Interviewer: Which residue stands out at this site?

Designer: A phenylalanine on one of the target's helices, the only one in the site, where several binder strands meet. The target is a DUF4351 domain-containing protein from Thermosynechococcus. All the structures and outcomes here are computed, not measured.

Interviewer: The target sequence is AREEGLQQGLQQGLQQGLQQGLQQGLQEGEVLVVLRLLRRRFGSVPRELEECIRHLSPNQIEALAEALLDFTDLEEVFAWLNRSA

The starting minibinder, our first working design, is SKEFEKKIEEGVKKAVEEINKTGPFQVIRLKDKKKNRILHMLIPPPAKDEKGELKYNFIVLLSDGKKKELFRGSAKDAKEIIKKVKEIVKKAQ

Predicted structure:
Amino acid sequence: AREEGLQQGLQQGLQQGLQQGLQQGLQEGEVLVVLRLLRRRFGSVPRELEECIRHLSPNQIEALAEALLDFTDLEEVFAWLNRSA
Amino acid sequence: SKEFEKKIEEGVKKAVEEINKTGPFQVIRLKDKKKNRILHMLIPPPAKDEKGELKYNFIVLLSDGKKKELFRGSAKDAKEIIKKVKEIVKKAQ
């Protein structure tokens, strides 16, 4: 195989791996922030709810983070998940 | 009431089917018009217990506009979820 083709393949693989790692890290960070905000707002977050929140897409996590600013009780989180997930 | 219990049965059966097909979790909202309350149910994807058997760890939130009560449950299948949710609804009366 040509050295140029192998080198391009390795560079593309490294870039894709780094991008995937950064994307996962950012999503995991957003989940942790949302869970922390929910805990501060409502005291505790049931483990079952935390599990469901960890399965939300990046767009859904961002939308939840914005919506929770207006929530006054935990029921609104359940209602939001019913509409959005 | 028998009509609300039927809604529970239909809702849970559909939710478990959807979890098994596409995942990852389901959130159900049912209105109990006779009692003027709303049932929210959250069903995460099933996990395996210490014996390797499937286990659904779910929560139910009942709200009548003034009082909110949270209940936890575990079940092996949709039939058991339905049974436990019906018991929760009767107990919360």

How do they fit together?

Designer: The binder's sheet covers that residue, the target's Phe78, and reaches the acidic Glu48 and Glu75. A binder loop lies against the target's Cys52 and His55.

Interviewer: Take F25Q. What does the binder's Phe25 touch?

Designer: From that loop, it rests on the target's Cys52, His55, Leu56 and Ala85. With glutamine, predicted affinity falls sharply, and no reliable pose emerges. A polar amide is probably a poor substitute for a ring in this largely nonpolar patch.

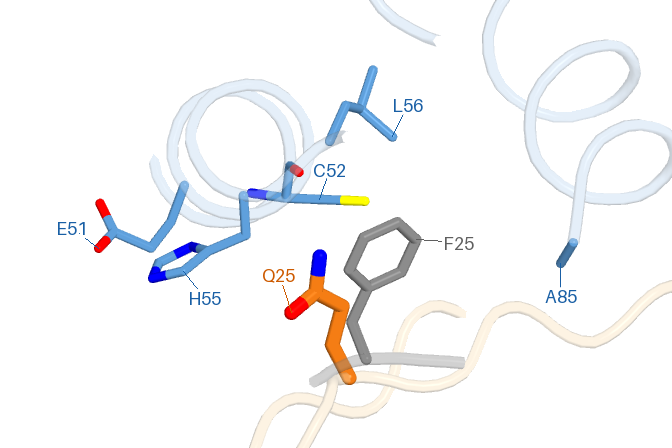
F25Q beside the target's Cys52, His55, Leu56 and Ala85, with the old side chain gray, the new one orange and target residues blue. Throughout, dashed lines are the polar contacts of just the one model drawn; the text goes by what most predictions agree on, which may be fewer bonds.

Interviewer: What about S63Y, on the fourth strand?

Designer: Ser63 hydrogen-bonds to the target's Glu75. The modelled interaction gets weaker with the swap. Tyrosine leans on Glu75 without that bond, and the binder's Lys68 loses its salt bridge to the same glutamate. The ring may crowd a spot that suits a small hydroxyl.

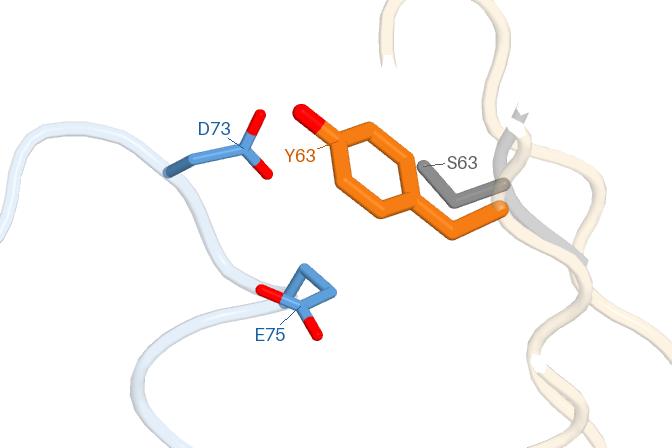
S63Y with the target's Asp73 and Glu75.

Interviewer: And R29F?

Designer: Arg29, on the first strand, only grazes the target's Asn82. The variant is a poorer predicted binder, and its placement is uncertain. So faint an original contact does little to explain that.

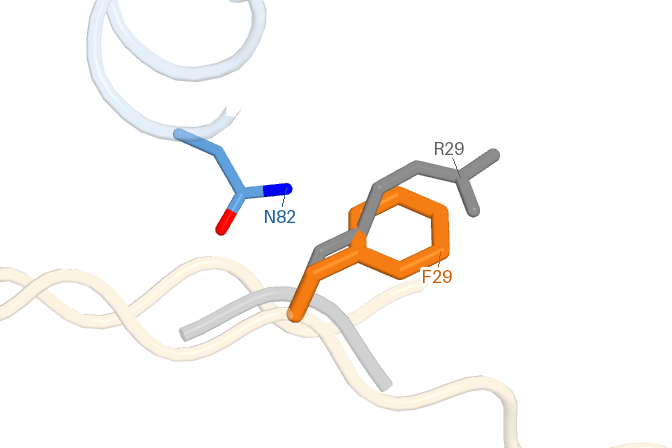
R29F near the target's Asn82.

Interviewer: How does S63D compare?

Designer: It again replaces the serine bonded to the target's Glu75. Computed binding goes down steeply, leaving no dependable pose. Aspartate is small, but it likely trades a hydrogen-bond donor for a negative charge that repels the glutamate.

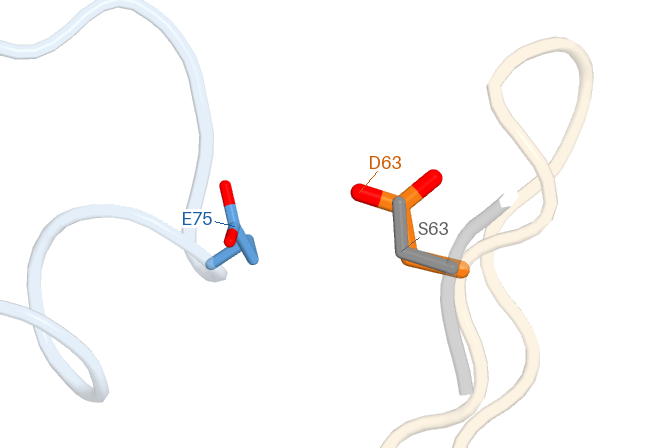
S63D next to the target's Glu75.

Interviewer: What happens with L42Y+L61T?

Designer: Leu42, on the second strand, contacts the target's Leu49, Cys52 and Phe78, while Leu61, on the fourth, meets Glu75 and Phe78. The modelled interface deteriorates badly, with no settled arrangement. Tyrosine may be too bulky, or threonine too small and polar to cover Phe78, but the pair can't be separated.

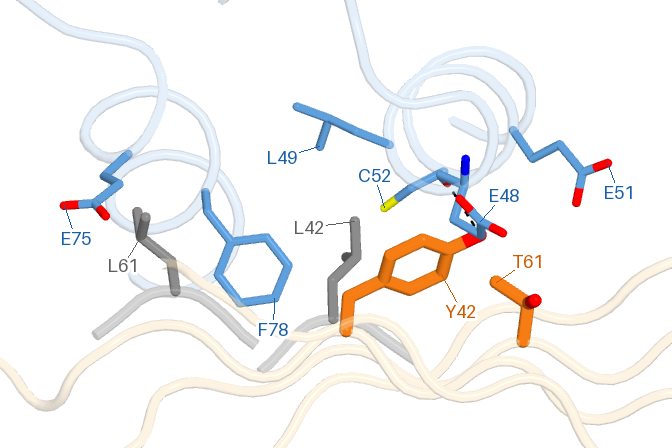
L42Y+L61T among the target's Glu48, Leu49, Cys52, Glu75 and Phe78.

Interviewer: And F25L+N57D?

Designer: Phe25 fills the patch around the target's Cys52 and Leu56, and Asn57, on the fourth strand, just brushes Glu48. This is a much poorer predicted binder, without a trustworthy pose. Leucine may cover less than the ring does, and aspartate puts a negative charge near Glu48. Either could be responsible.

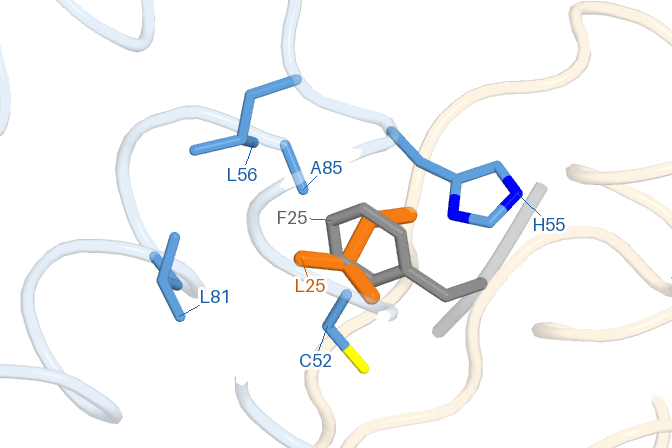
F25L with the target's Cys52, His55, Leu56, Leu81 and Ala85.

Interviewer: What does I38V do?

Designer: Ile38, on the second strand, makes only glancing contact with the target's Glu75. Predicted affinity is essentially unchanged, so the working design keeps isoleucine. Valine is just as peripheral, suggesting that the missing methyl group contributes little.

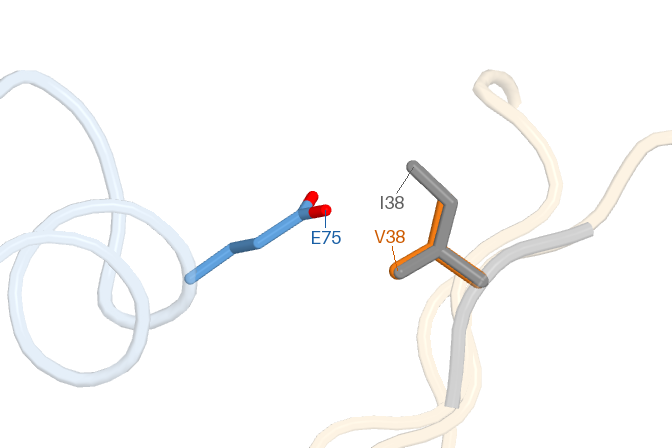
I38V near the target's Glu75.

Interviewer: What about R72H?

Designer: Arg72, on the fifth strand, lies against the target's Glu48 and forms a salt bridge with it. The modelled interface improves, and this variant becomes the working design. Histidine hydrogen-bonds to Glu48 instead. Elsewhere, the binder's Val27 loses its backbone hydrogen bond to Asn82, and Lys68 its salt bridge to Glu75. A shorter, less flexible partner may suit Glu48, though the contacts alone don't explain the gain.

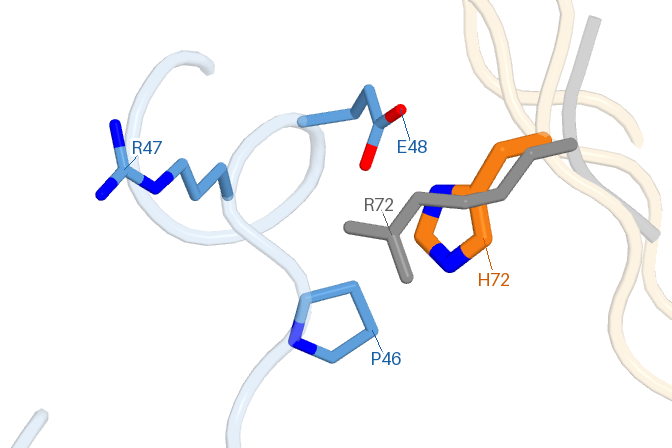
R72H with the target's Pro46, Arg47 and Glu48.

Interviewer: With His72 in place, how does I38M fare?

Designer: Ile38 still hardly reaches the target's Glu75. With methionine, computed binding goes down. The new side chain is no more engaged, and the binder's Val27 even regains its bond to Asn82. Since valine is tolerated, the strand may prefer a beta-branched residue, one that forks close to the backbone.

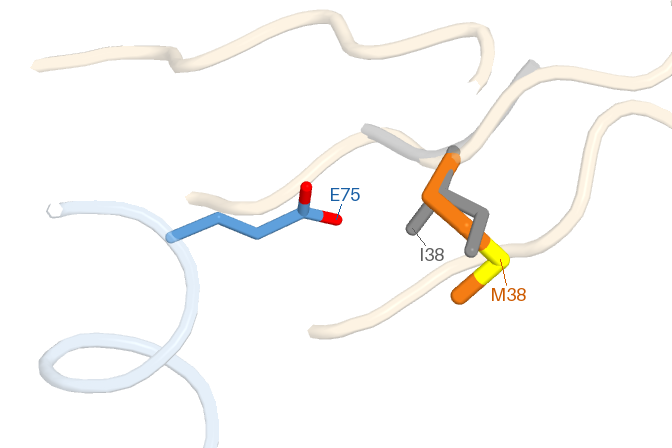
I38M near the target's Glu75.

Interviewer: And P24V+F25L, both in the loop?

Designer: Pro24 rests on the target's His55. Phe25 touches Cys52, His55, Leu56, Ala85 and, in this working design, Leu81. The modelled interaction gets far weaker, and the binder has no clear position. Both variants with Leu25 suggest the ring matters, but each carries another swap, and losing proline could itself loosen the loop.

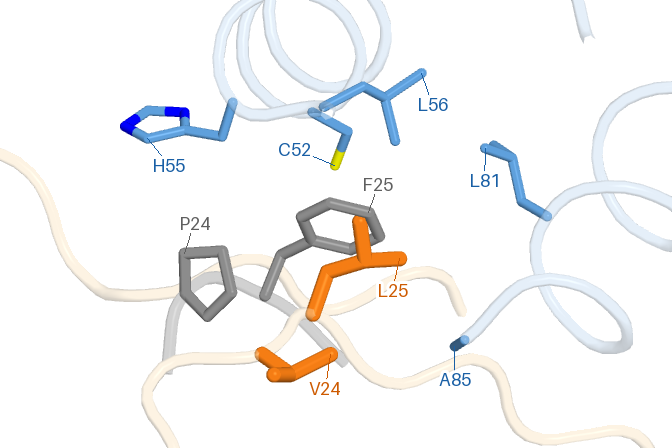
P24V+F25L against the target's Cys52, His55, Leu56, Leu81 and Ala85.

Interviewer: What about F25Y+I59M?

Designer: That changes the same phenylalanine along with Ile59, which sits on the fourth strand against the target's Pro46, Glu48 and Phe78. Predicted affinity falls. Tyrosine stays in the patch but loses His55, while methionine keeps isoleucine's partners. The added hydroxyl may shift the ring, though methionine's flexibility could also be costly.

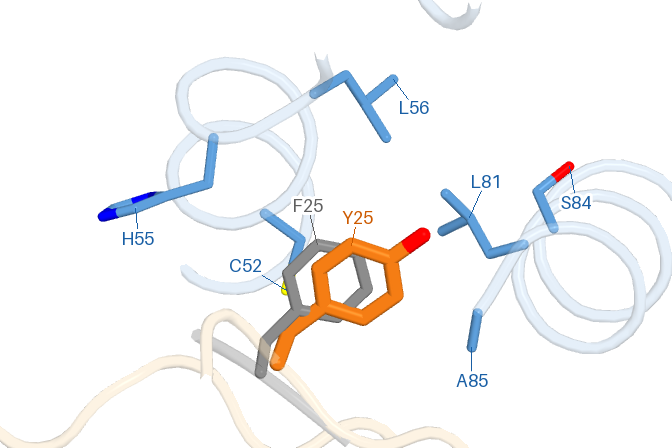
F25Y with the target's Cys52, His55, Leu56, Leu81, Ser84 and Ala85.

Interviewer: How about P44L+N57Q?

Designer: Pro44, in a loop, lies on the target's Glu48, Glu51 and Cys52, and Asn57 skims Glu48. The modelled interface deteriorates. Both new residues keep those partners, and the binder's Val27 recovers its bond to Asn82. However, its Leu42 moves off Phe78 toward Glu48, and its Pro45 leaves His55. Pro44 may hold this stretch in shape, although the glutamine could contribute to the loss.

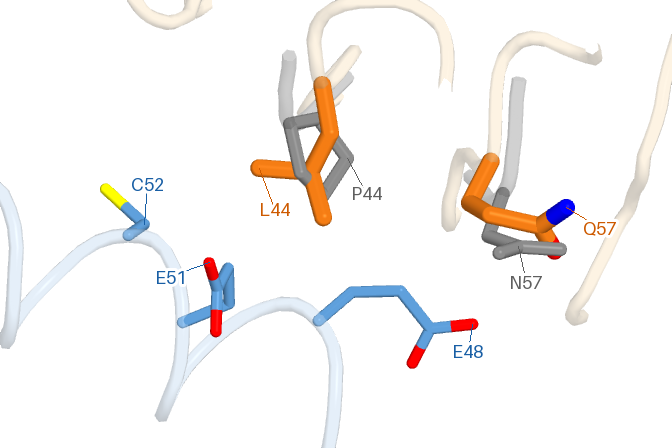
P44L+N57Q beside the target's Glu48, Glu51 and Cys52.

Interviewer: What does H40V do?

Designer: His40, on the second strand, hydrogen-bonds to the target's Glu75 and presses against both it and Phe78. Computed binding goes down a long way, and no convincing pose remains. Valine is probably too short to cover the surface that the ring spans.

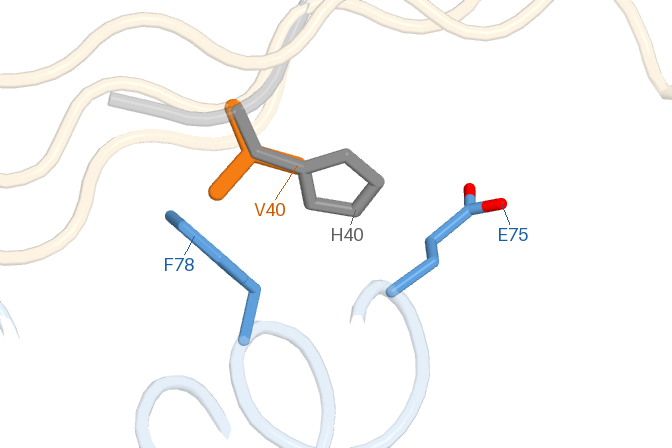
H40V laid onto the earlier design's pose, with the target's Glu75 and Phe78.

Interviewer: And I38K+I59M?

Designer: Ile38 is at the fringe of the target's Glu75, while Ile59 contacts Pro46, Glu48 and Phe78. The result is a far poorer predicted binder whose placement is unresolved. Lysine might seem a natural partner for Glu75, but both swaps remove beta-branched residues, which could unsettle the sheet. Neither can be blamed alone.

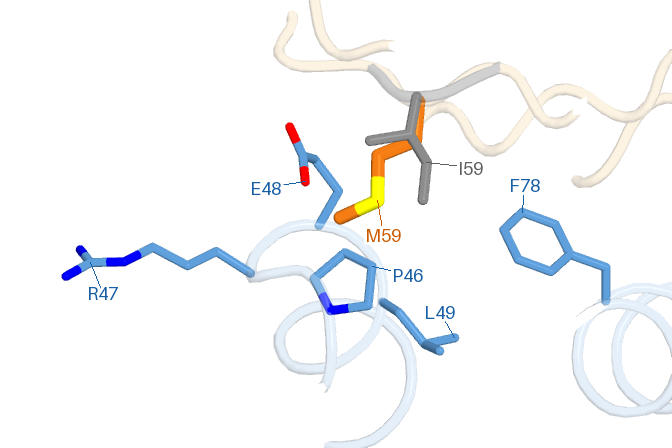
I59M laid onto the earlier design's pose, with the target's Pro46, Glu48, Leu49 and Phe78.

Interviewer: What happens with H40Y?

Designer: It replaces the histidine that bonds to the target's Glu75 and touches Phe78. Predicted affinity rises, so Tyr40 joins His72 in the working design. Tyrosine gives up the hydrogen bond but lies across Glu75, Phe78 and Ala79. The binder's Val27 regains its backbone bond to Asn82, and Lys68 its salt bridge to Glu75. Taken with the valine result, this suggests that broad ring contact matters more here than histidine's hydrogen bond.

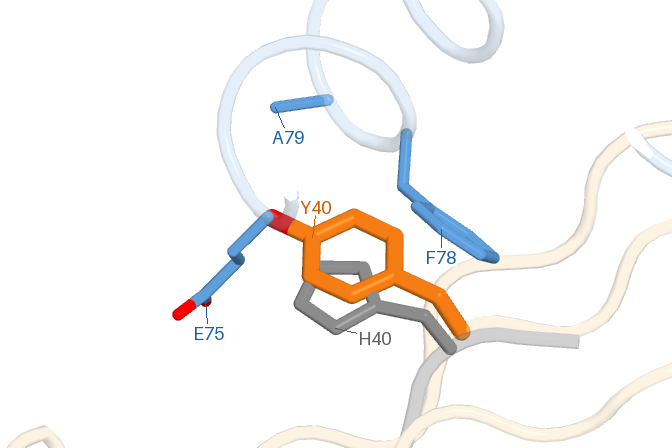
H40Y against the target's Glu75, Phe78 and Ala79.

Interviewer: And L42P+I81V?

Designer: Leu42 sits against the target's Leu49, Cys52 and Phe78. The binder's Ile81, in its second helix, has no lasting contact with the target. The modelled interaction gets stronger, and both swaps are carried forward. Proline keeps Leu49 and Phe78 but drops Cys52, and valine stays out of the interface. The binder's Arg29 and Tyr40 now both rest on Asn82. Proline often disrupts strands, but here its compact ring may let the sheet settle closer. An indirect effect of the valine is also possible.

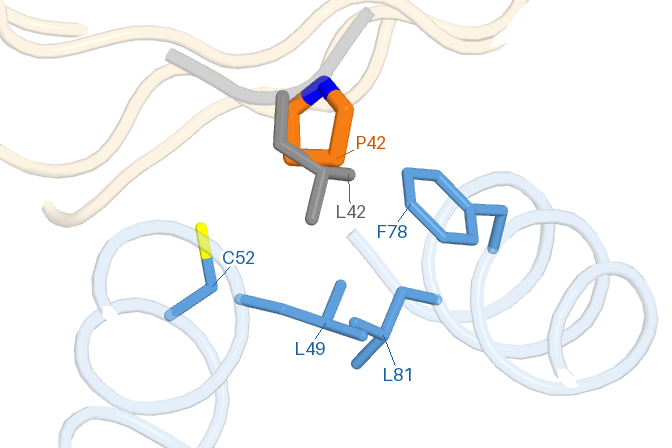
L42P with the target's Leu49, Cys52, Phe78 and Leu81.

Interviewer: What about P44L+S63R?

Designer: Pro44 meets the target's Glu48, Glu51 and Cys52, and Ser63 bonds to Glu75. Predicted affinity falls heavily, with no credible pose. Arginine complements Glu75 in charge but may be too large for the serine's spot. Leu44 also appears in an earlier weaker variant, so the cause is ambiguous.

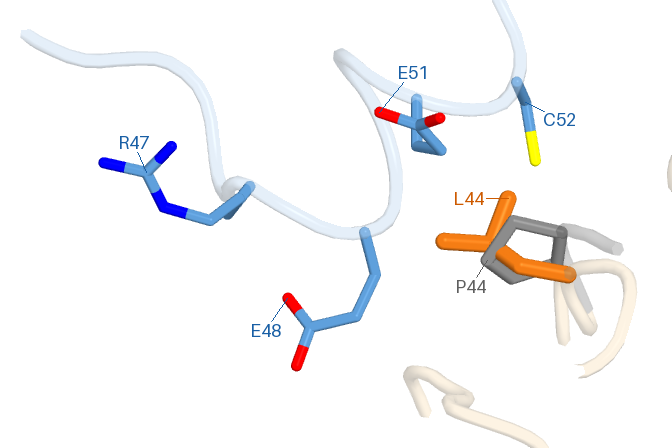
P44L laid onto the earlier design's pose, with the target's Arg47, Glu48, Glu51 and Cys52.

Interviewer: And I28N?

Designer: Ile28, on the first strand, scarcely touches the target's Asn82. The modelled interface deteriorates severely, and the pose becomes uncertain. That slight contact can't account for it. Perhaps isoleucine supports the binder's own fold in a way that polar asparagine cannot.

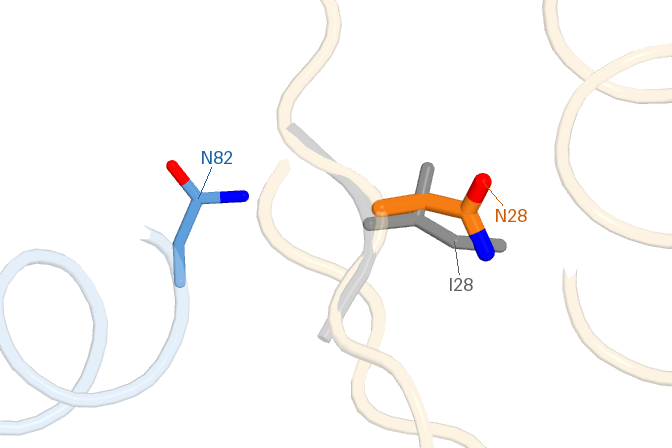
I28N laid onto the earlier design's pose, near the target's Asn82.

Interviewer: Which design comes out best overall?

Designer: The one carrying H40Y+L42P+R72H+I81V. It is a far better predicted binder than the start, with a confidently modelled interface. Its sequence is SKEFEKKIEEGVKKAVEEINKTGPFQVIRLKDKKKNRILYMPIPPPAKDEKGELKYNFIVLLSDGKKKELFHGSAKDAKEVIKKVKEIVKKAQ

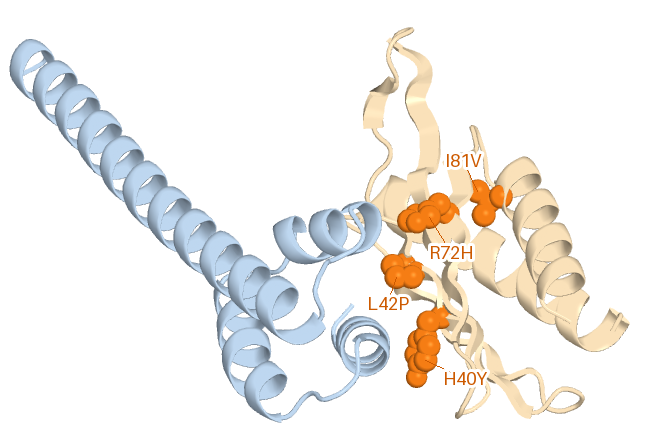
The whole final complex, with the target pale blue, the binder pale orange and side chains that differ from the start as orange spheres.

Interviewer: So what does this target want from a binder?

Designer: The predictions favor close, largely nonpolar cover over the target's Phe78, supplied by the binder's Tyr40, Pro42, Ile59, Leu61 and Leu70. Position 40 does best with a broad aromatic ring, and a compact residue fits at 42, though that evidence comes from a paired swap. Around the target's Cys52 and His55, they favor phenylalanine at binder position 25, with prolines retained at 24, 44 and 45.

For the target's acidic residues, they favor well-fitted polar partners: little Ser63 for Glu75, Lys68 for Asp73 and Glu75, and His72 for Glu48. The binder's Val27 adds a backbone bond to the target's Asn82.

They argue against glutamine at binder position 25, valine at 40, and bulk or negative charge at 63. Even at the interface's margins, they favor keeping Ile28, Arg29 and a beta-branched residue at 38.